Student: What surface does the binder cover on our target, an acyl-CoA thioesterase from Bacteroidota?

The target is: MNKLTESKQILIRFSEVDSMSIVWHGSYVQYFEDAREAFGRKYGLTYQTYFDNGYYAPLVDMKFEFKHPLEYGDTARIEIEYIPVEAAKVIFQYRIYREKDNKLAATGSTIQVFLDSQYRLVLYSPEFYTEWKKKNNVL

The starting nanobody is: QVQLQESGGGLVEAGGSLRLSCLGSGLSGSIDVMGWFRQAPGKEREFVASIYWYDGSTNYADSVKGRFTISRDNAKNTVYLQMSSLKPEDTAVYYCAGIVNLILDVWGQGTQVTVSS

This is the structural model for those sequences.
């Protein structure tokens, strides 16, 4: 079974920090999104992929653990890993490192479900997603 | 806590009928959707049917349309699968499954259905 990962660098902006020049907790949602987009482009599992097949894949769960603060001007590296699952869900794990010293700054996870074109939760794995898993050897 | 218990499986002759039941217990949240999957020996588990809890609308796999009917009893937290015009290719372990509160995937332990020719 393959391990599917992607990595992306993030420059910390002034707009992303709080009054202590520490990255505000809400900014991490965007970093996770950037990682999912990079992953999706690499492996062919993007918002457009879901939409073209008649589905939406909204987030229904996010978890964060904050290990070490990131500051204005830091460069961070976010690493995302796809977690194989039998259920009709897309699960990712994330690790964020400060680039200058490779310190682990944060970890987290997300869960997406599938909705059909009528915005209804589907119990089954969409055929395109099952085929994607087979193609990437994660089934 | 949350458990699904199937019943009603067994041996039946081709052309016959069988009704499966799935009783949910420990359901402390909103049931979103429940349904049935099946797995024949040496094959991948496949979707059979589902029913949305609030409005009762249903979905069926093409292979069972017109022969199987899914229904629910909201008061009993129970889902049924009425199987008619059974074929040997319907032989499988049938699993009840559901989604609760968008996140919790729940599976039963399965019940064997064997259709003899």
């Amino acid at each position: 079974m393959n391990k599917l990962t992607e990595s992306k660098q993030i420059l910390i902006r002034f707009s992303e920090v709080d009054s202590m020049s520490i990255v505000w907790h809400g900014s991490y949602v965007q970093y996770f999104e950037d990682a999912r987009e990079a992953f999706g482009r690499k492996y062919g599992l993007t918002y457009q992929t879901y939409f073209d097949n008649g589905y939406y894949a909204p987030l229904v769960d996010m978890k964060f653990e904050f290990k070490h603060p990131l500051e204005y001007g830091d460069t961070a590296r976010i690493e995302i890993e796809y977690i194989p699952v039998e259920a009709a869900k897309v699960i990712f794990q994330y690790r964020i490192y400060r680039e200058k010293d490779n310190k682990l700054a944060a970890t987290g996870s997300t869960i997406q479900v599938f909705l059909d074109s009528q915005y209804r939760l589907v119990l089954y794995s969409p055929e395109f997603y099952t085929e994607w898993k087979k193609k990437n050897n994660v089934l | 806590q949350v458990q699904l218990q199937e019943s009603g499986g067994g041996l039946v002759e081709a052309g016959g009928s069988l009704r499966l039941s799935c009783l949910g217990s420990g359901l402390s949240g909103s049931i979103d959707v429940m349904g049935w999957f099946r797995q024949a020996p040496g094959k991948e588990r496949e979707f059979v049917a589902s029913i949305y809890w609030y409005d009762g609308s249903t979905n069926y796999a093409d292979s069972v349309k017109g022969r199987f009917t899914i229904s629910r009893d909201n008061a009993k937290n129970t889902v049924y699968l009425q199987m008619s015009s059974l074929k040997p290719e319907d032989t499988a372990v049938y699993y009840c499954a559901g989604i609760v509160n968008l996140i919790l995937d729940v599976w039963g332990q399965g019940t064997q259905v064997t259709v003899s020719s």

Tutor: Mostly loops, where the target's hydrophobic Leu121, Leu123 and Tyr124 lie near charged Lys89 and Arg120, plus Val60 and Asp61 on a strand. Numbering is sequential along each chain, with no antibody scheme. All structures and binding effects here are computed predictions, not laboratory measurements.

Student: Tell me whether alanine in place of Val33, with aspartate in place of Tyr52, leaves the nanobody binding better or worse.

Tutor: Worse, by prediction, so the start remains the running best. In CDR1, Ala33 still meets the target's Leu123. In CDR2, Tyr52 rests against target Arg120 and Leu121 and hydrogen-bonds to the latter's backbone, whereas aspartate hardly reaches either. Binder Ser57 also loses its hydrogen bond to Arg120.

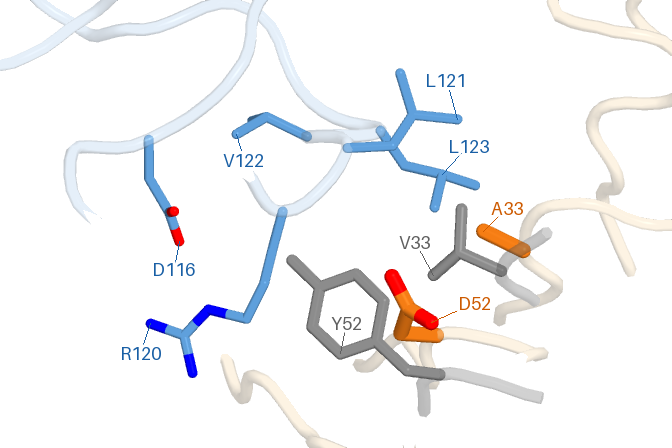
Aspartate for Tyr52 and alanine for Val33, old side chains gray and new orange, with target Arg120, Leu121 and Leu123 in blue. These views use one predicted model apiece and draw its polar contacts as dashes; only those that persist from model to model count as bonds in the text.

Student: How do glutamate in place of Gly98 and isoleucine in place of Asp105 change affinity?

Tutor: They probably lower it greatly, and no reliable pose is predicted. These CDR3 substitutions remove Asp105's salt bridge to target Lys89 and put a charge where glycine grazes target Leu123. Either could hurt.

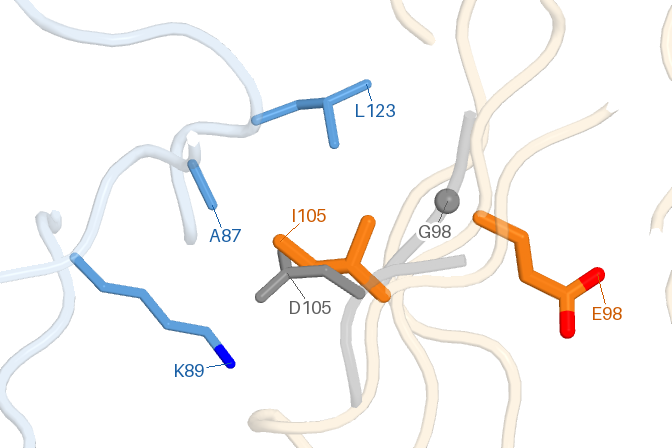
Isoleucine for Asp105 and glutamate for Gly98, with target Ala87, Lys89 and Leu123.

Student: What happens with isoleucine in place of Ser50 and tryptophan in place of Tyr52?

Tutor: Predicted binding gets much weaker, and the binder's placement is uncertain. Ser50 already touches target Leu123, and Tyr52 target Leu121, so larger side chains may crowd that loop.

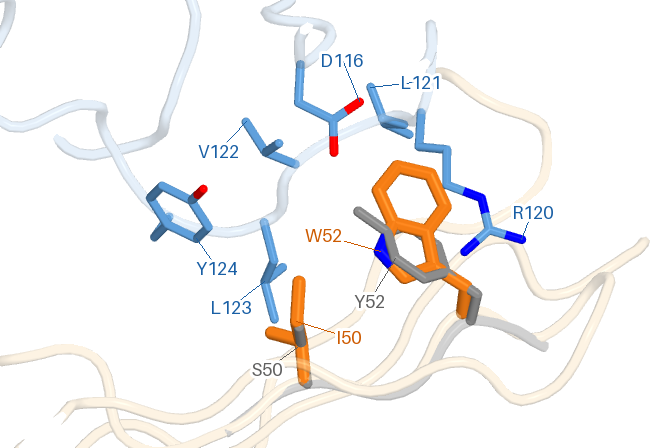
Tryptophan for Tyr52 and isoleucine for Ser50, laid onto the earlier pose, with target Arg120, Leu121 and Leu123.

Student: Any penalty or bonus from aspartate in place of Gly35 and leucine in place of Ile103?

Tutor: A large predicted penalty, with no trustworthy pose. Ile103 lies against target Val60 and Asp61, while Gly35 skims target Leu123. Burying a charge there may be costly, but the effects aren't separated.

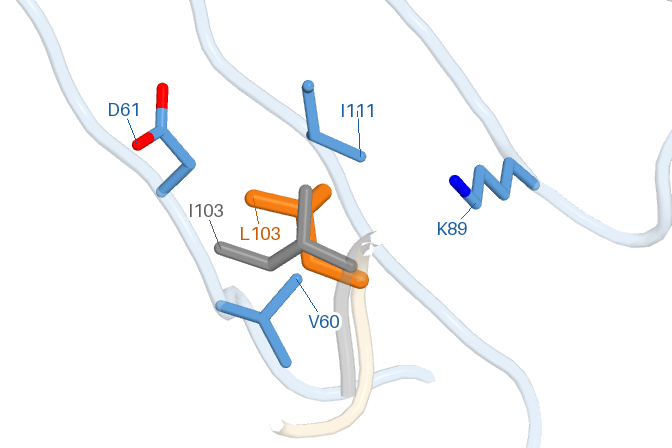
Leucine for Ile103, with target Val60 and Asp61.

Student: Is binding better or worse with valine in place of Asp32 and phenylalanine in place of Leu102?

Tutor: Worse, as modelled. Val32 keeps the contact with target Leu121, but Phe102 only brushes target Val60, where leucine fits closely. Binder Ile103 gains a backbone hydrogen bond to target Lys89, apparently without compensating.

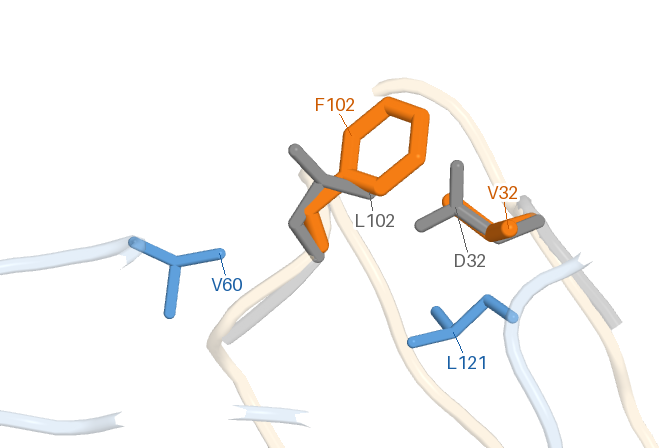
Phenylalanine for Leu102 and valine for Asp32, with target Val60 and Leu121.

Student: How does phenylalanine in place of Ile99 change affinity?

Tutor: It's predicted to raise it, making this variant the running best. The CDR3 ring keeps isoleucine's contacts with target Leu121 and Leu123 and also reaches Lys89, plausibly along that lysine's hydrocarbon stem. Binder Ile103 gains a backbone hydrogen bond to Lys89, and framework Trp107 settles against target Ala87.

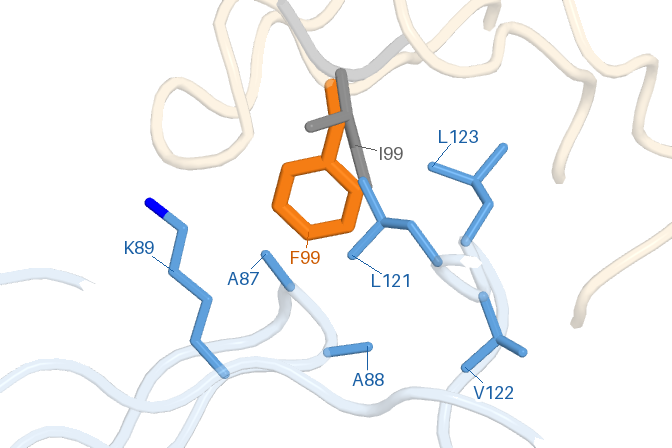
Phenylalanine for Ile99, with target Lys89, Leu121 and Leu123.

Student: What happens if we go with glycine in place of Ser57 and leucine in place of Phe99?

Tutor: Computed binding gets much weaker. Glycine forfeits the hydrogen bond to target Arg120. Leu99 holds the target's Leu121 and Leu123 but misses Lys89, and binder Trp107 leaves Ala87.

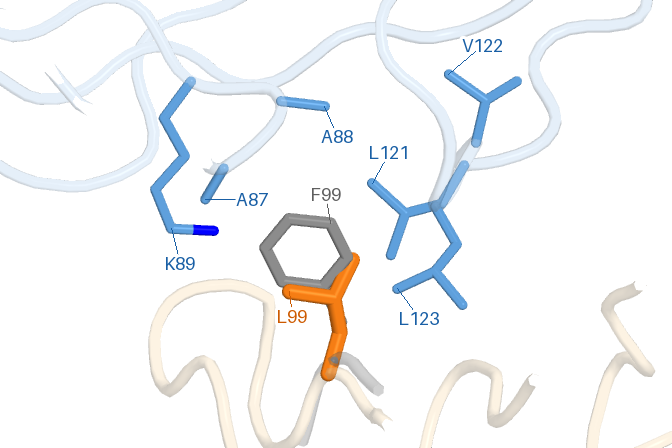
Leucine for Phe99, with target Lys89, Leu121 and Leu123.

Student: Any penalty or bonus from serine in place of Asp32 and arginine in place of Ser57?

Tutor: A heavy predicted penalty, without a dependable pose. Arg57 might repel target Arg120, serine's former partner, and Ser32 might cover less of target Leu121.

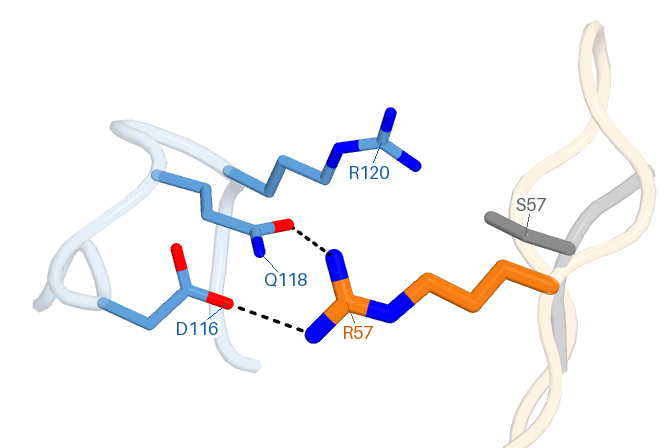
Arginine for Ser57, with target Asp116, Gln118 and Arg120.

Student: Tell me whether arginine in place of Val33 and leucine in place of Ile103 leave binding better or worse.

Tutor: Far worse in the prediction, which leaves the docking unresolved. A long, charged side chain seems ill suited to valine's spot on target Leu123, though the change beside target Val60 may contribute.

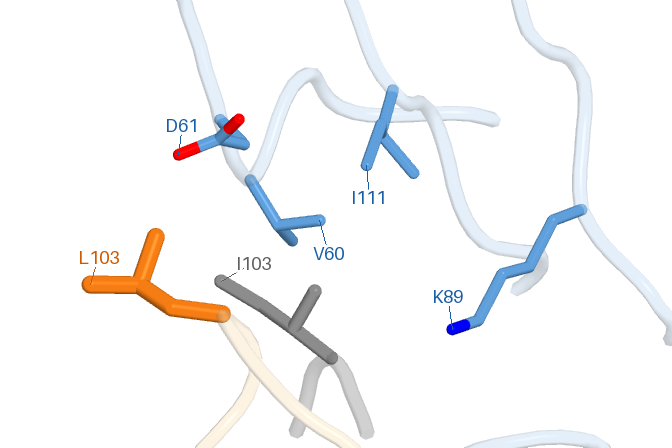
Leucine for Ile103, with target Val60, Asp61 and Lys89.

Student: How do isoleucine in place of Val100 and leucine in place of Ile103 change affinity?

Tutor: They're expected to lower it. Position 100 has no stable target contact either way. Leu103 keeps target Asp61 and Lys89 but trades Val60 for Ile111, and binder Trp107 loses Ala87, suggesting a shifted fit.

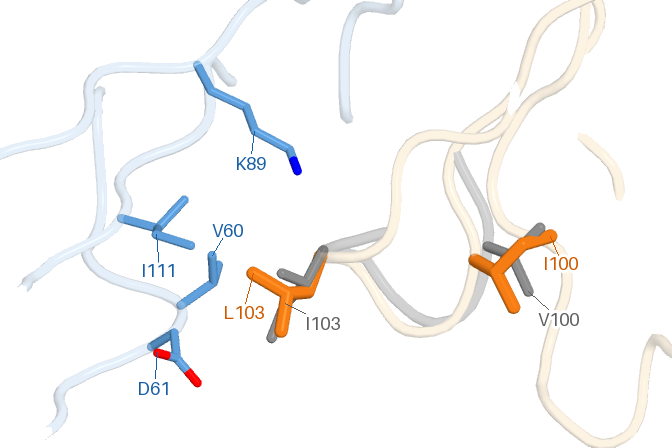
Leucine for Ile103 and isoleucine for Val100, with target Val60, Asp61 and Ile111.

Student: What happens with asparagine in place of Asp105?

Tutor: Predicted binding weakens sharply. Asparagine still touches target Ala87 but loses Lys89, salt bridge included. Binder Trp107 loses Ala87, although framework Phe37 gains target Tyr124. Since size hardly changes, the missing charge is the likely cause.

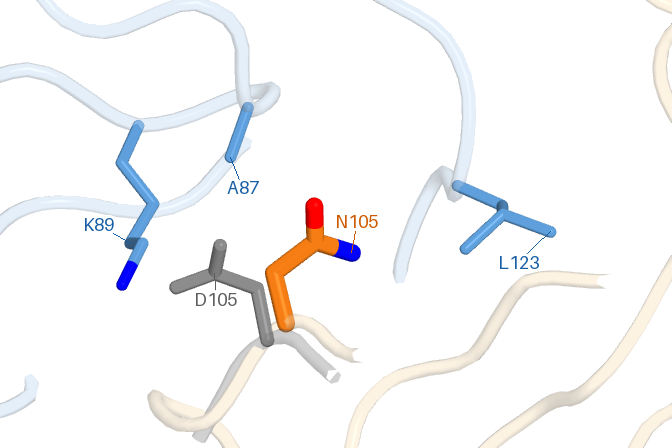
Asparagine for Asp105, with target Ala87 and Lys89.

Student: Any penalty or bonus from tryptophan in place of Phe99?

Tutor: A large computed penalty, and no convincing pose. The space among target Lys89, Leu121 and Leu123 may be too tight for the bigger ring system.

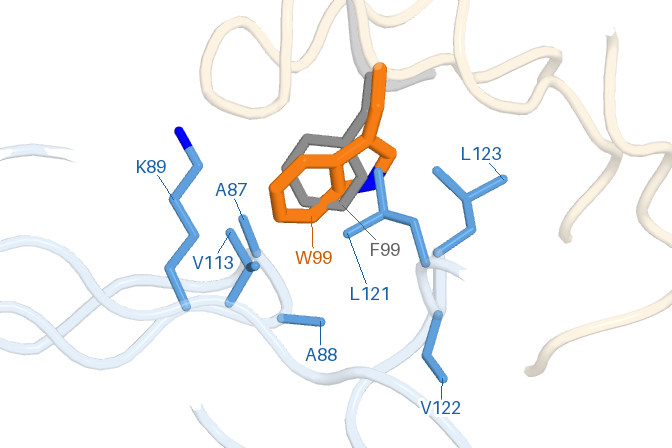
Tryptophan for Phe99, with target Lys89, Leu121 and Leu123.

Student: Is binding better or worse with isoleucine in place of Leu102 and tryptophan in place of Asp105?

Tutor: Neither; predicted binding looks about equal, so the running best stays. Position 102 touches only lightly either way. Trp105 gives up the salt bridge but covers target Ala87, Ala88 and Leu123. Binder Phe99 adds target Ala88 and Val113, and Trp107 swaps Ala87 for a hydrogen bond to target Glu86's backbone. These gains may offset the lost charge.

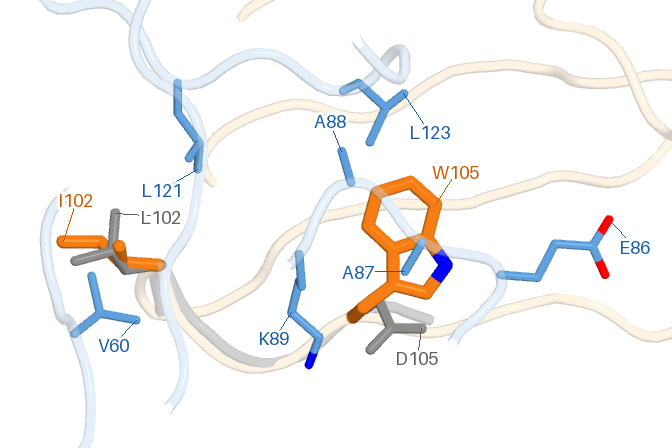
Tryptophan for Asp105 and isoleucine for Leu102, with target Val60, Ala87, Ala88 and Leu123.

Student: How do aspartate in place of Tyr52 and methionine in place of Phe99 change affinity?

Tutor: They leave predicted affinity about unchanged, and neither is kept. Asp52 loses the hydrogen bond to target Leu121, and Met99 retains only Leu121. The backbone bond to target Lys89 moves from binder Ile103 to Leu102, and framework Glu44 loses its salt bridge to target Lys134. The contacts don't explain the tie.

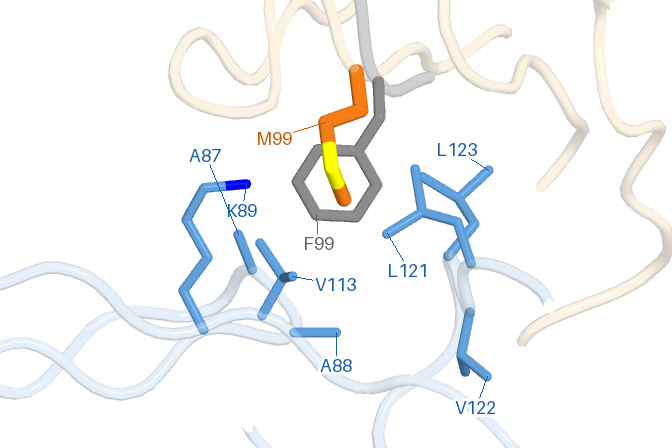
Methionine for Phe99, with target Lys89, Leu121 and Leu123.

Student: What happens with isoleucine in place of Phe99 and arginine in place of Leu104?

Tutor: Modelled binding gets weaker. Leu104 only grazes target Lys89, and arginine finds no lasting partner. Binder positions 99 and 105 stop pressing against Lys89 and Trp107 leaves Ala87, consistent with the ring supporting this patch.

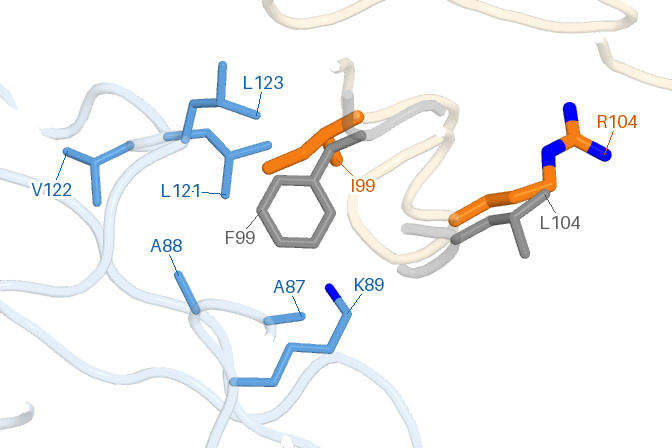
Isoleucine for Phe99 and arginine for Leu104, with target Ala87, Lys89 and Leu121.

Student: Any penalty or bonus from aspartate in place of Tyr54 and leucine in place of Ile103?

Tutor: A predicted bonus, and both join the running best. Tyr54 in CDR2 has no steady partner, whereas aspartate forms a salt bridge with target Arg120. Leu103 preserves isoleucine's contacts with target Val60, Asp61 and Lys89. The charge pairing is a plausible reason, though neither substitution is tested alone.

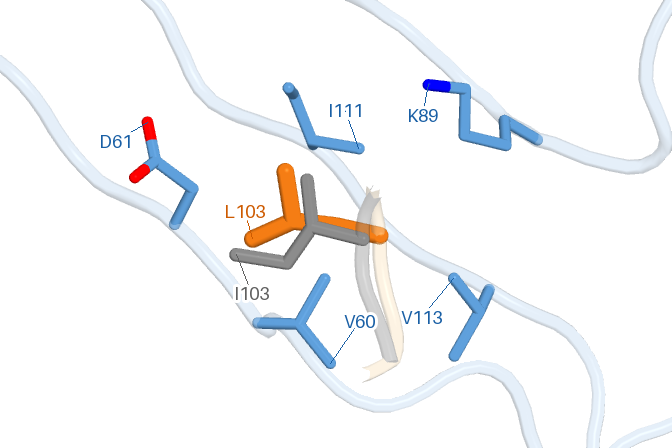
Leucine for Ile103, with target Val60, Asp61 and Lys89.

Student: Tell me whether glycine in place of Ser57 and arginine in place of Leu104 leave binding better or worse.

Tutor: Better, by prediction, and both are kept. Ser57 by now only brushes target Arg120, so losing it may cost little. Neither new residue holds the target steadily. Binder Trp107 gains contact with target Glu86, while framework Arg45 loses its salt bridge there. The contacts leave the improvement unexplained.

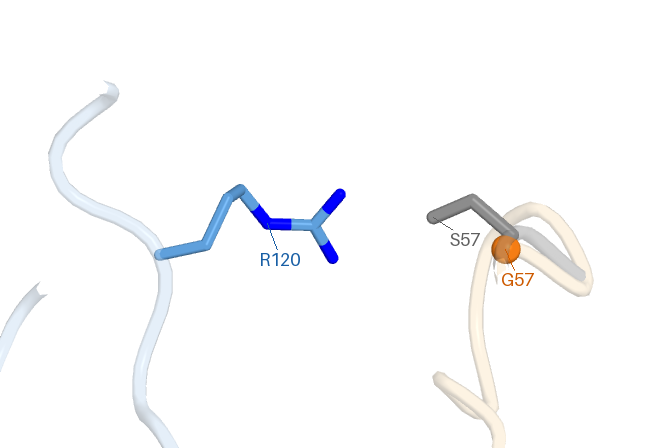
Glycine for Ser57, with target Arg120.

Student: Which design is best overall?

Tutor: That last variant, carrying Asp54, Gly57, Phe99, Leu103 and Arg104. It's predicted to bind far better than the start, with a confidently modelled interface.

Its sequence is: QVQLQESGGGLVEAGGSLRLSCLGSGLSGSIDVMGWFRQAPGKEREFVASIYWDDGGTNYADSVKGRFTISRDNAKNTVYLQMSSLKPEDTAVYYCAGFVNLLRDVWGQGTQVTVSS

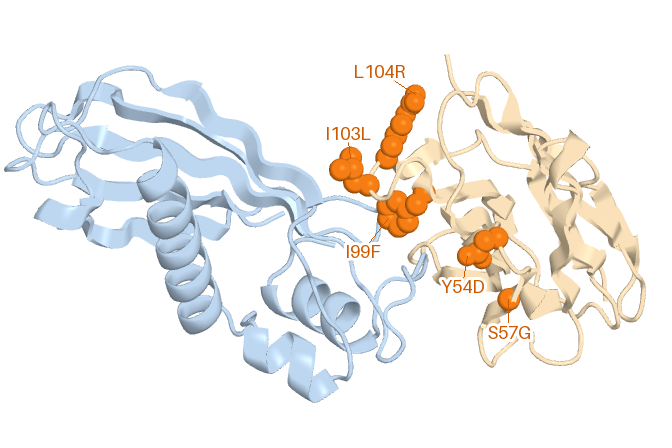
The final complex, target pale blue and binder pale orange, with side chains that differ from the start as orange spheres.

Student: What does this target want from a binder?

Tutor: The predictions favor hydrophobic cover for the target's Leu121, Leu123 and Tyr124, supplied by binder Val33, Phe37, Phe47 and Phe99. At 99, phenylalanine beats both isoleucine and tryptophan. Binder leucines 102 and 103 cover target Val60, though leucine at 103 has no demonstrated advantage of its own.

Around that core, they favor acidic partners: binder Asp54 and Asp55 for target Arg120, Asp105 for Lys89, and Glu44 for Lys134. Binder Tyr52 bonds to Leu121's backbone, and Trp107 leans on target Glu86 and Ala87.

They argue against neutralizing binder Asp105 without adding packing. More tentatively, since these substitutions come in pairs, they disfavor charges at binder positions 33, 35 and 98, extra bulk at 50, 52 and 102, and arginine at 57.